# Fitting a nanobody to a strand, loop and helix surface on a GIY-YIG domain protein

The chemical problem at this site is its mixed character. Aromatic and aliphatic side chains lie beside amides, charged groups and exposed backbone, so a binder has to cover greasy surface without leaving buried polar groups unpaired. The target is a GIY-YIG domain-containing protein from Peptoniphilaceae, and the binder is a 123-residue nanobody (VHH).

Target sequence: MYYLYILECADKSLYTGITNDFSKRIKMHNNGKASKYTRARLPVNYVFMKKIDNKSDALKLEIKTKKLTRDDKLKLINSNENEINEILKKA

Starting binder: AVQLQASGGGFVQPGGSLRLSCAASGFTFTILTMGWFRQAPGKEREFVSAINWNNGRTYYADSVKGRFTISRDNSKNTVYLQMNSLRAEDTATYYCAASHLTFMTTADDVDYWGQGTQVTVSS

In silico complex, binder last:
Amino acid sequence: MYYLYILECADKSLYTGITNDFSKRIKMHNNGKASKYTRARLPVNYVFMKKIDNKSDALKLEIKTKKLTRDDKLKLINSNENEINEILKKA
Amino acid sequence: AVQLQASGGGFVQPGGSLRLSCAASGFTFTILTMGWFRQAPGKEREFVSAINWNNGRTYYADSVKGRFTISRDNSKNTVYLQMNSLRAEDTATYYCAASHLTFMTTADDVDYWGQGTQVTVSS
């Protein structure tokens, strides 16, 4: 089972990733062991989490989500389930 | 571990009101959604309402829209369900629920369940 996630960093920037273990992944981020980007902007918190059936689909959605503008990422975070699917389908 | 303690159930006449509370202990920043499900005798557990922890967005089942209001107090890690205009069909065991997902609308989305609190609406 994979998850597409978005973090809000301390500077309010948004970081997109995927994981199969979100509890471990957030600890790695906040311990400075995951990404140079988030390490410079601690602490970080999840603001979006979506279950994805397999790794291949999660990787595709990660690429699409990383291409979104900040405004579109904020729409994603604040959207209902149907709007989330539409945003990710179009990306 | 996350533990959910629900309270506020009881007996009420049709048209009456009740307020349910659910306090979370062991709460982690990885929980994104809290809310309520209910189960009437002989029926499956069904979604009632949820609130997103970070942005405060609320969701309601159609059967309760306009009558129930979910709210939260982040300082107490607590969610509330204000139930107005209660009907006999609202009689059920109400369960507090929490999820790591942005949307919690089916029982399969739930990561943590509280113990039930009984709500009985009868004349």
């Amino acid at each position: 089972m994979y998850y597409l996630y978005i973090l809000e960093c301390a500077d309010k920037s948004l970081y997109t990733g995927i994981t199969n273990d979100f509890s471990k992944r957030i600890k790695m981020h906040n311990n400075g062991k995951a990404s140079k980007y988030t390490r410079a902007r601690l602490p970080v918190n999840y603001v979006f989490m979506k279950k994805i059936d397999n790794k291949s689909d999660a990787l595709k959605l990660e690429i699409k989500t990383k291409k979104l503008t900040r405004d579109d990422k904020l729409k994603l975070i604040n959207s209902n389930e149907n709007e989330i699917n539409e945003i990710l389908k179009k990306a | 571990a996350v533990q959910l303690q629900a309270s506020g159930g009881g007996f009420v006449q049709p048209g009456g009101s009740l307020r349910l509370s659910c306090a979370a202990s062991g709460f982690t920043f990885t929980i994104l959604t809290m809310g309520w499900f209910r189960q009437a005798p002989g029926k499956e557990r069904e979604f009632v309402s949820a609130i997103n922890w970070n942005n405060g967005r609320t969701y309601y089942a159609d059967s309760v829209k306009g009558r129930f209001t979910i709210s939260r107090d982040n300082s107490k890690n607590t969610v509330y369900l204000q139930m107005n205009s209660l009907r006999a069909e609202d009689t059920a065991t109400y369960y507090c629920a929490a999820s790591h997902l942005t949307f919690m609308t089916t029982a399969d989305d739930v990561d943590y369940w509280g113990q039930g609190t009984q709500v009985t609406v009868s004349s």

None of these binders has been made or assayed, so all structures and binding effects are predictions. Numbering runs sequentially along each chain and follows no antibody scheme. Each design is built on the best one so far, called the parent.

## 1. Positions 29, 100, 102 and 103

This design changes phenylalanine 29 to leucine in CDR1, plus histidine 100 to threonine, threonine 102 to tyrosine and phenylalanine 103 to asparagine in CDR3. Its predicted affinity trails the parent's by a wide margin.

In the parent, Phe29 rests on target Ile26, His100 on target Phe22, and Phe103 on target Ser79, Asn80, Glu81 and Ile84. Binder Thr102 lies against target Phe48 and hydrogen bonds to the backbone of target Met49. The variant cannot be placed reliably, and no single replacement can be blamed.

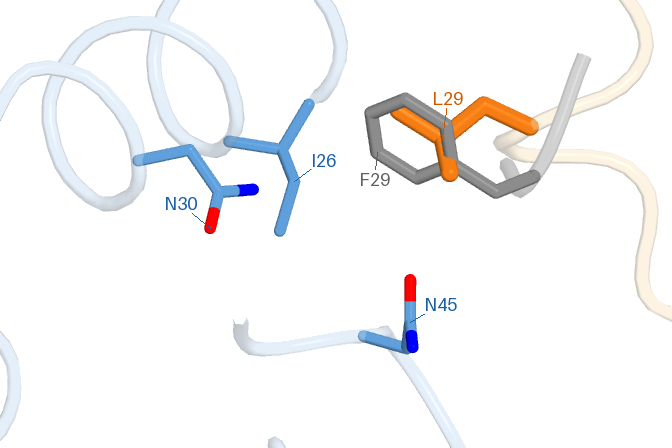
Phenylalanine 29 to leucine, overlaid on the parent's pose, with the old side chain gray, the new one orange, and target Ile26, Asn30 and Asn45 blue. These views use one predicted model apiece and draw its polar contacts as dashes; some don't hold up in repeat predictions, and the text doesn't count them.

## 2. Positions 54 and 59

In the CDR2 variant with asparagine 54 to aspartate and tyrosine 59 to asparagine, the modelled interaction is weakened.

The parent's Asn54 hydrogen bonds to the backbone of target Tyr46, while its Tyr59 grazes target Ser79. Aspartate lacks asparagine's hydrogen bond donor, which might matter, but the variant's position is too uncertain to say.

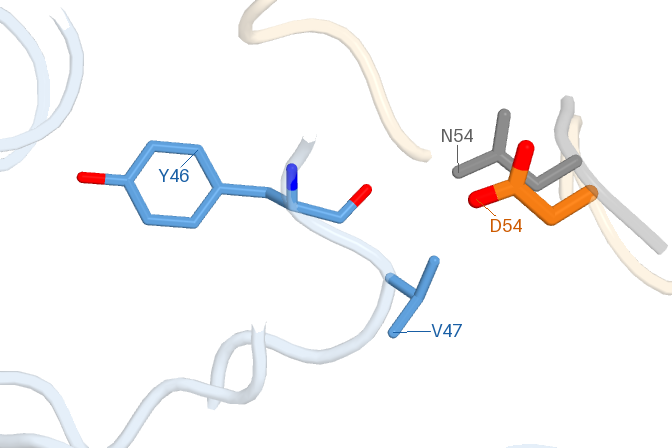
Asparagine 54 to aspartate, beside target Tyr46 and Val47.

## 3. Position 52

Introduced into CDR2, asparagine 52 to lysine is a roughly neutral change for predicted binding.

Binder Asn52 has no stable partner, whereas the longer lysine hydrogen bonds to the backbone of target Ile77 and Ser79. Meanwhile binder Phe103 loses target Ile84, possibly offsetting the gain. The starting binder remains the parent.

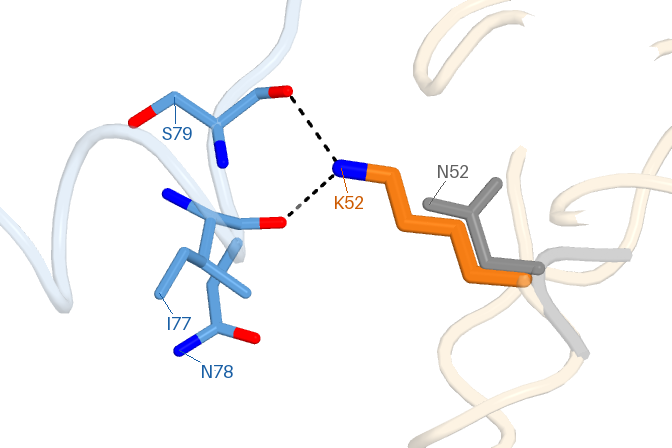
Asparagine 52 to lysine, with target Ile77, Asn78 and Ser79.

## 4. Positions 101 and 102

The binder bearing leucine 101 to glycine and threonine 102 to isoleucine is expected to hold the target far less well than the parent.

In the parent's CDR3, Leu101 nestles against target strand residues Tyr3, Met49 and Lys51. Glycine removes that side chain, and isoleucine removes the hydroxyl that binder Thr102 offers the backbone of target Met49. Either loss could hurt, though no dependable complex emerges to show how.

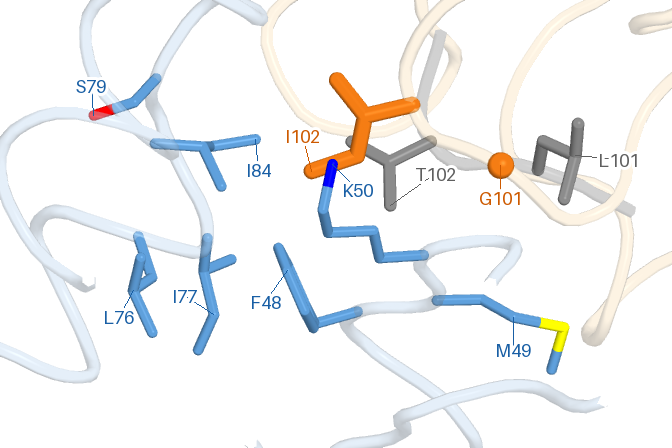
Threonine 102 to isoleucine and leucine 101 to glycine, near target Phe48, Met49 and Lys50.

## 5. Positions 55 and 103

Introduced into the parent, asparagine 55 to tryptophan in CDR2 and phenylalanine 103 to threonine in CDR3 produce a large gain in predicted binding.

Binder position 55 trades a hydrogen bond with target Asn78 for packing against target Leu74 and Ile77, aliphatic partners that suit an indole ring. Binder Thr103 covers less surface than phenylalanine but keeps target Asn80 and hydrogen bonds to target Glu81. Elsewhere, binder Arg57 gains a salt bridge with target Glu83, and binder Tyr59 engages the target's Ser79 backbone and Asn80. This design cannot apportion the credit, and both replacements carry forward.

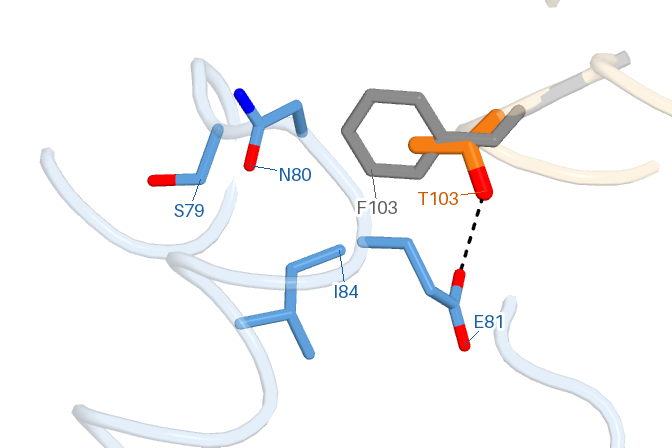
Phenylalanine 103 to threonine, with target Ser79, Asn80, Glu81 and Ile84.

## 6. Positions 30 and 55

With threonine 30 to glycine and tryptophan 55 to asparagine, computed affinity falls far short of the parent's.

Glycine gives up the packing of CDR1's Thr30 on target Tyr46, and binder Leu32 and Asn54 lose that residue too. Binder Asn55 returns to target Asn78, leaving the aliphatic patch. New CDR3 contacts with target Lys50 and Lys51 apparently do not compensate.

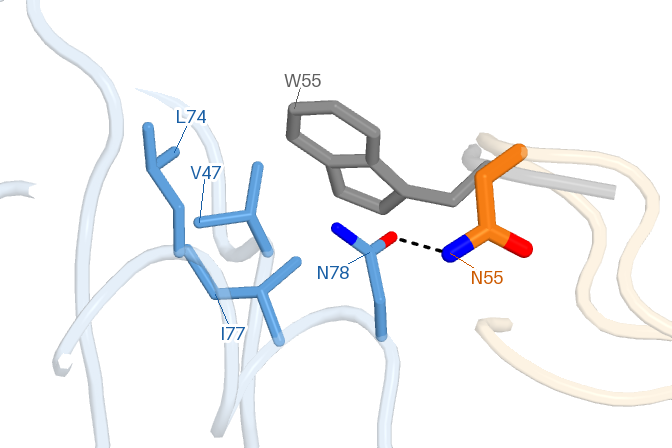
Tryptophan 55 to asparagine, near target Leu74, Ile77 and Asn78.

## 7. Position 29

In the phenylalanine 29 to arginine variant, the predicted interaction is about preserved.

The ring's contact with target Ile26 gives way to a glancing touch on target Asn45, and binder Leu32 and Asn54 lose target Tyr46. These contacts seem dispensable here, but the replacement is not adopted.

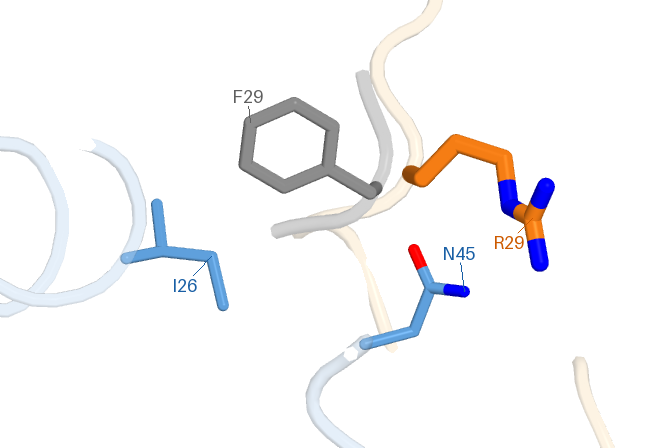
Phenylalanine 29 to arginine, with target Ile26 and Asn45.

## 8. Positions 57 and 101

Introduced together, arginine 57 to asparagine and leucine 101 to tyrosine are a major setback for modelled binding.

Arg57, in the binder's CDR2, holds target Asn78 and pairs with target Glu83. Asparagine cannot form that salt bridge, and tyrosine may fit poorly where leucine meets the target's strands. Without a trustworthy placement, both ideas remain guesses.

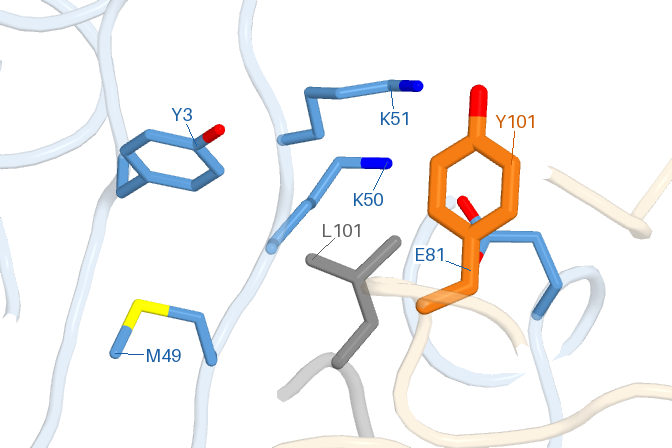
Leucine 101 to tyrosine, near target Tyr3, Met49 and Lys51.

## 9. Positions 29, 54, 55 and 108

The binder bearing phenylalanine 29 to aspartate, asparagine 54 to arginine, tryptophan 55 to asparagine and aspartate 108 to serine is predicted to bind less well than the parent.

Binder Arg54 keeps the bond to target Tyr46, and position 108 in CDR3 only brushes target Lys51 either way. The likelier costs are the two aromatic rings, whose removal forfeits packing on target Ile26, Leu74 and Ile77.

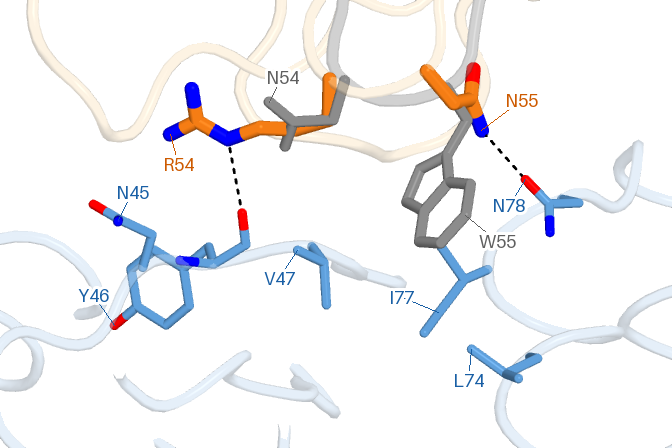
Tryptophan 55 to asparagine and asparagine 54 to arginine, near target Tyr46, Leu74, Ile77 and Asn78.

## 10. Position 59

Introduced into the parent, tyrosine 59 to aspartate produces essentially no net change in computed binding.

Aspartate loses tyrosine's hydrogen bond to the backbone of target Ser79 and hardly reaches target Asn80. Binder Arg57 settles against both loop residues, perhaps compensating, although its bond to target Asn78 and some contacts with target Tyr46 disappear. The parent is unchanged.

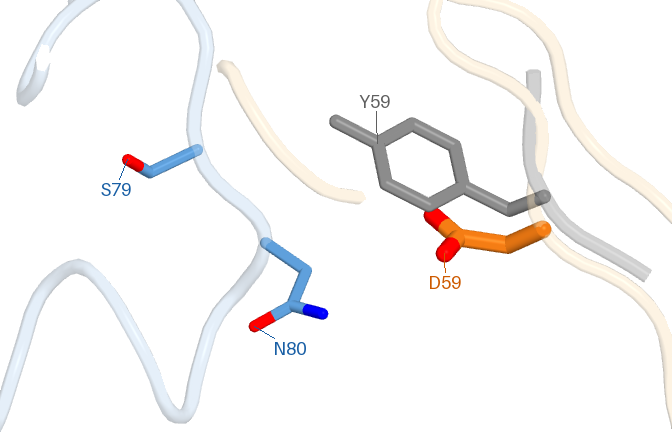
Tyrosine 59 to aspartate, beside target Ser79 and Asn80.

## 11. Position 57

The predicted affinity conferred by arginine 57 to leucine is far below the parent's.

Leucine leans on target Ser79 and Asn80, but can neither bond to the backbone of target Asn78 nor pair with target Glu83. This lone replacement suggests that packing is no substitute for arginine's charge and donors.

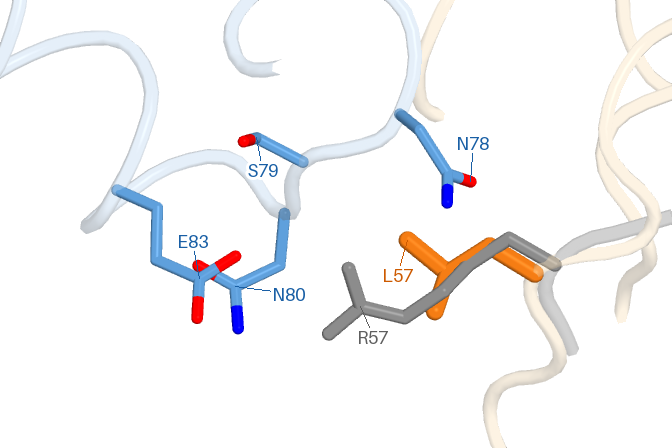
Arginine 57 to leucine, with target Asn78, Ser79, Asn80 and Glu83.

## 12. Position 103

In the threonine 103 to phenylalanine variant, the modelled interaction is greatly weakened.

The ring again spreads over target Ser79, Asn80, Glu81 and Ile84, but the hydrogen bond to Glu81 is gone. This reversal isolates binder Thr103 as a contributor, probably because a small hydroxyl suits the carboxylate better than a bulky nonpolar ring does.

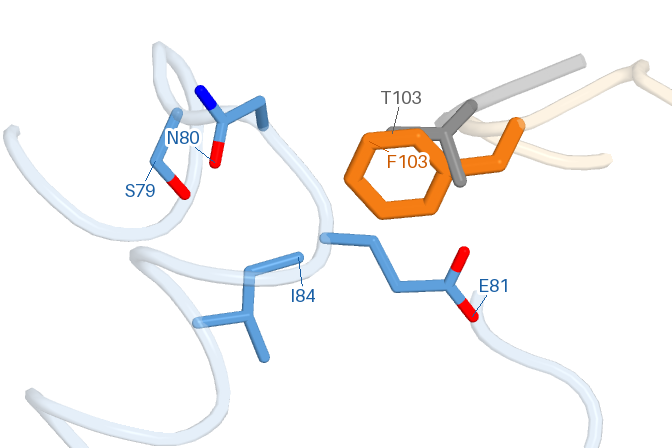
Threonine 103 to phenylalanine, with target Ser79, Asn80, Glu81 and Ile84.

## 13. Positions 57 and 102

In this binder, arginine 57 to threonine with threonine 102 to aspartate is a severe setback for predicted binding.

No reliable arrangement is found. Plausibly, the first replacement sacrifices the salt bridge to target Glu83, while the second puts a charge against target Phe48 and removes a donor for the backbone of target Met49.

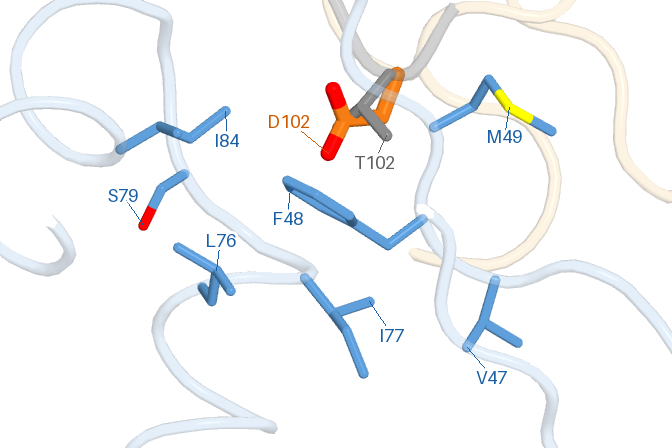
Threonine 102 to aspartate, overlaid on the parent's pose near target Val47, Phe48 and Met49.

## 14. Positions 55, 100, 101 and 103

The binder bearing tryptophan 55 to leucine, histidine 100 to phenylalanine, leucine 101 to lysine and threonine 103 to tyrosine is expected to stick far worse than the parent.

All four original side chains touch the target, and where their successors sit is unresolved. A ring at binder position 103 echoes design 12, but its share of the loss is unknown.

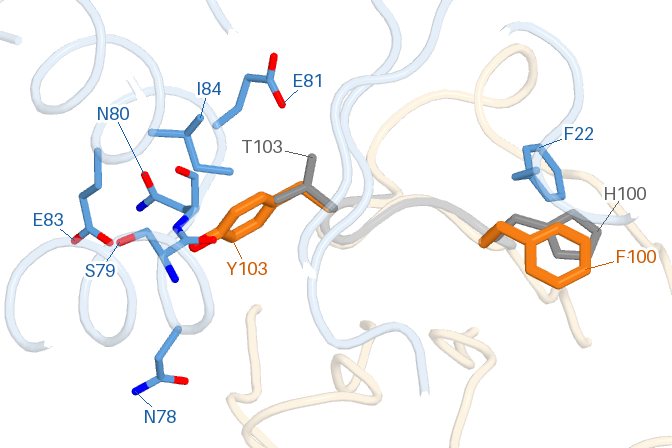
Threonine 103 to tyrosine and histidine 100 to phenylalanine, overlaid on the parent's pose near target Phe22, Asn80 and Glu81.

## 15. Positions 29, 52, 54 and 104

Introduced into the parent, phenylalanine 29 to arginine, asparagine 52 to lysine, asparagine 54 to phenylalanine and methionine 104 to isoleucine produce a gain in predicted binding.

Binder Arg29 lies along target Asn45 and bonds to the backbone of target Tyr46, a role binder position 54 gives up. Binder Lys52 reaches the backbone of target Ile77 and Ser79, and binder Asp108 gains a hydrogen bond with target Lys51, though Trp55 loses target Leu74. The binder's Phe54 and Ile104 make no lasting contact.

The arginine and lysine were each neutral alone in earlier designs, so context appears to matter. All four replacements carry forward.

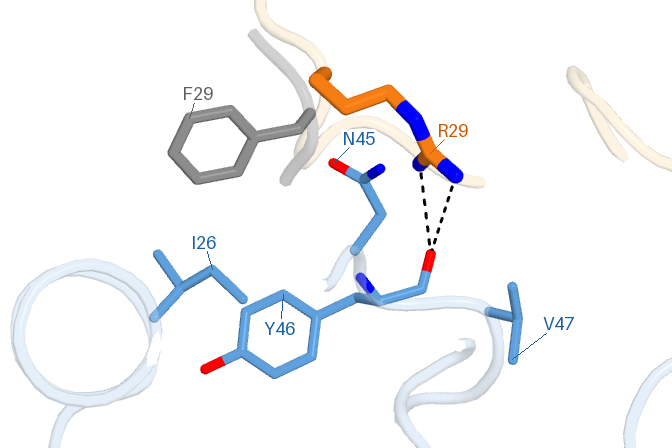
Phenylalanine 29 to arginine, with target Ile26, Asn45, Tyr46 and Val47.

## 16. Position 59

The computed affinity conferred by tyrosine 59 to aspartate exceeds that of the parent.

Packing on target Asn80 dwindles to a graze, and binder Arg57 stops packing against target Asn78, so the contacts do not explain the gain. Unlike in design 10, the tyrosine has no hydrogen bond to lose, which may make it cheaper to replace. Binder Asp59 carries forward.

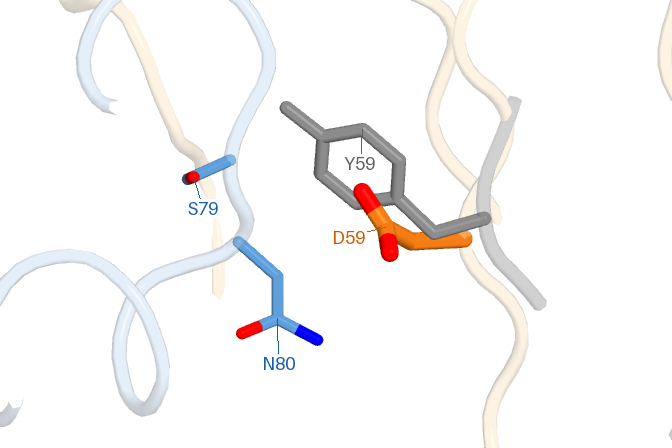
Tyrosine 59 to aspartate, with target Ser79 and Asn80.

## 17. Position 55

In the tryptophan 55 to asparagine variant, the predicted interaction is much weaker.

Packing on target Ile77 is exchanged for a hydrogen bond to target Asn78, and new contacts from binder Leu32 and Phe54 do not rescue it. This isolates the value of binder Trp55, which likely comes from burying hydrophobic surface.

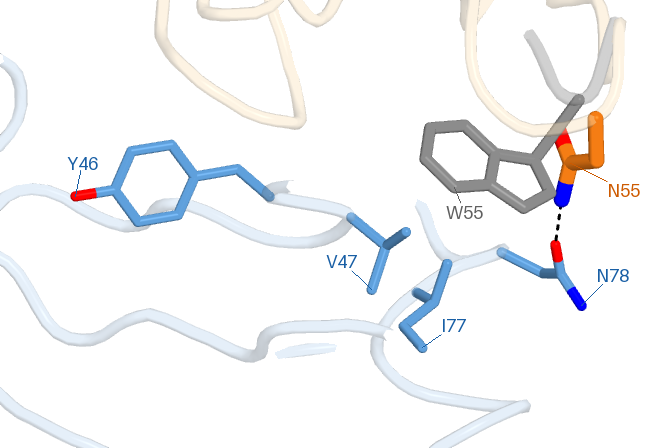
Tryptophan 55 to asparagine, with target Tyr46, Val47, Ile77 and Asn78.

## 18. Positions 29 and 57

Introduced together, arginine 29 to leucine and arginine 57 to histidine are a setback for modelled binding.

Binder Leu29 shifts to target Phe22 and Ser23, giving up the bond to target Tyr46. Binder His57 touches target Asn78 but lacks the backbone bond and the salt bridge. The latter losses fit design 11, though either replacement could contribute.

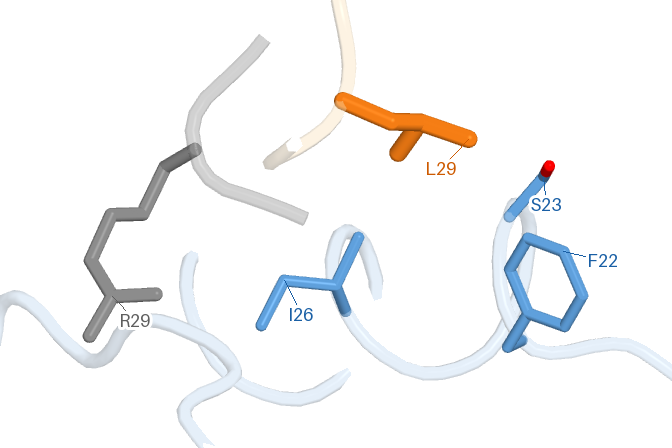
Arginine 29 to leucine, with the parent overlaid on the new pose near target Phe22, Ser23 and Ile26.

## 19. Position 52

The binder bearing lysine 52 to asparagine is predicted to stick far less well than the parent.

Asparagine loses lysine's hold on target Asn78 and Ser79, presumably for lack of reach. Binder Arg57 also loses its bond to target Asn78, and binder Arg29 its packing on target Asn45. Lysine was neutral in design 3, so its value seems to depend on the surrounding interface.

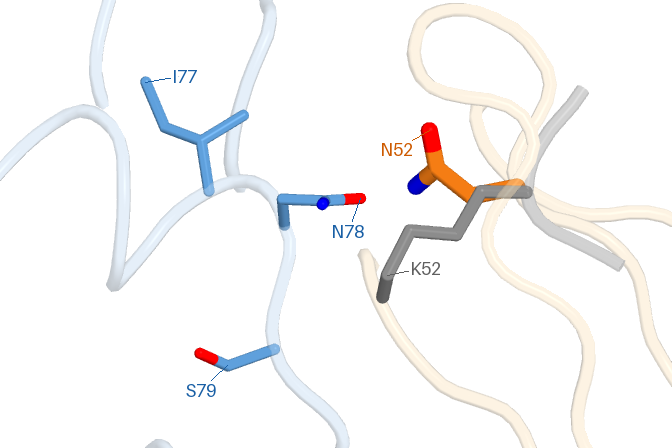
Lysine 52 to asparagine, with target Ile77, Asn78 and Ser79.

## What this target wants from a binder

The best overall is design 16, with a confidently modelled interface and far better predicted binding than the start. Its new residues are Arg29, Lys52, Phe54, Trp55, Asp59, Thr103 and Ile104.

Final binder: AVQLQASGGGFVQPGGSLRLSCAASGFTRTILTMGWFRQAPGKEREFVSAIKWFWGRTDYADSVKGRFTISRDNSKNTVYLQMNSLRAEDTATYYCAASHLTTITTADDVDYWGQGTQVTVSS

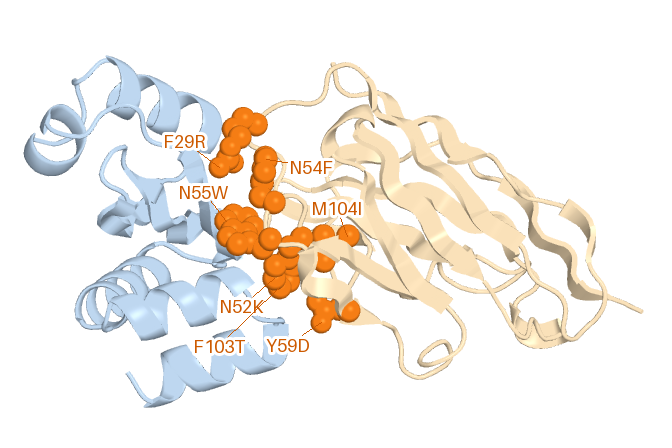
The final complex, with the target pale blue, the binder pale orange and the side chains that differ from the start as orange spheres.

The predictions most clearly favor four binder residues, each supported by a single replacement. Trp55 puts a large hydrophobic face on target Ile77. Lys52 extends a long donor to the backbone of target Ser79, and Arg57 supplies a donor and positive charge for target Asn78 and Glu83. Thr103 offers a small hydroxyl to target Glu81.

They also favor keeping the binder's Thr30, Leu101 and Thr102 against the target's strands and His100 against target Phe22, although those positions change only in combinations. Binder position 29 accepts phenylalanine or arginine, Asp59 helps only in the later context, and Phe54 and Ile104 have no separately shown benefit.

The predictions disfavor asparagine at binder position 55, or at 52 in the final interface, along with uncharged residues at 57 and aromatic rings at 103. Overall, they favor hydrophobic bulk where the target is greasy and well-placed donors where it presents backbone or carboxylates.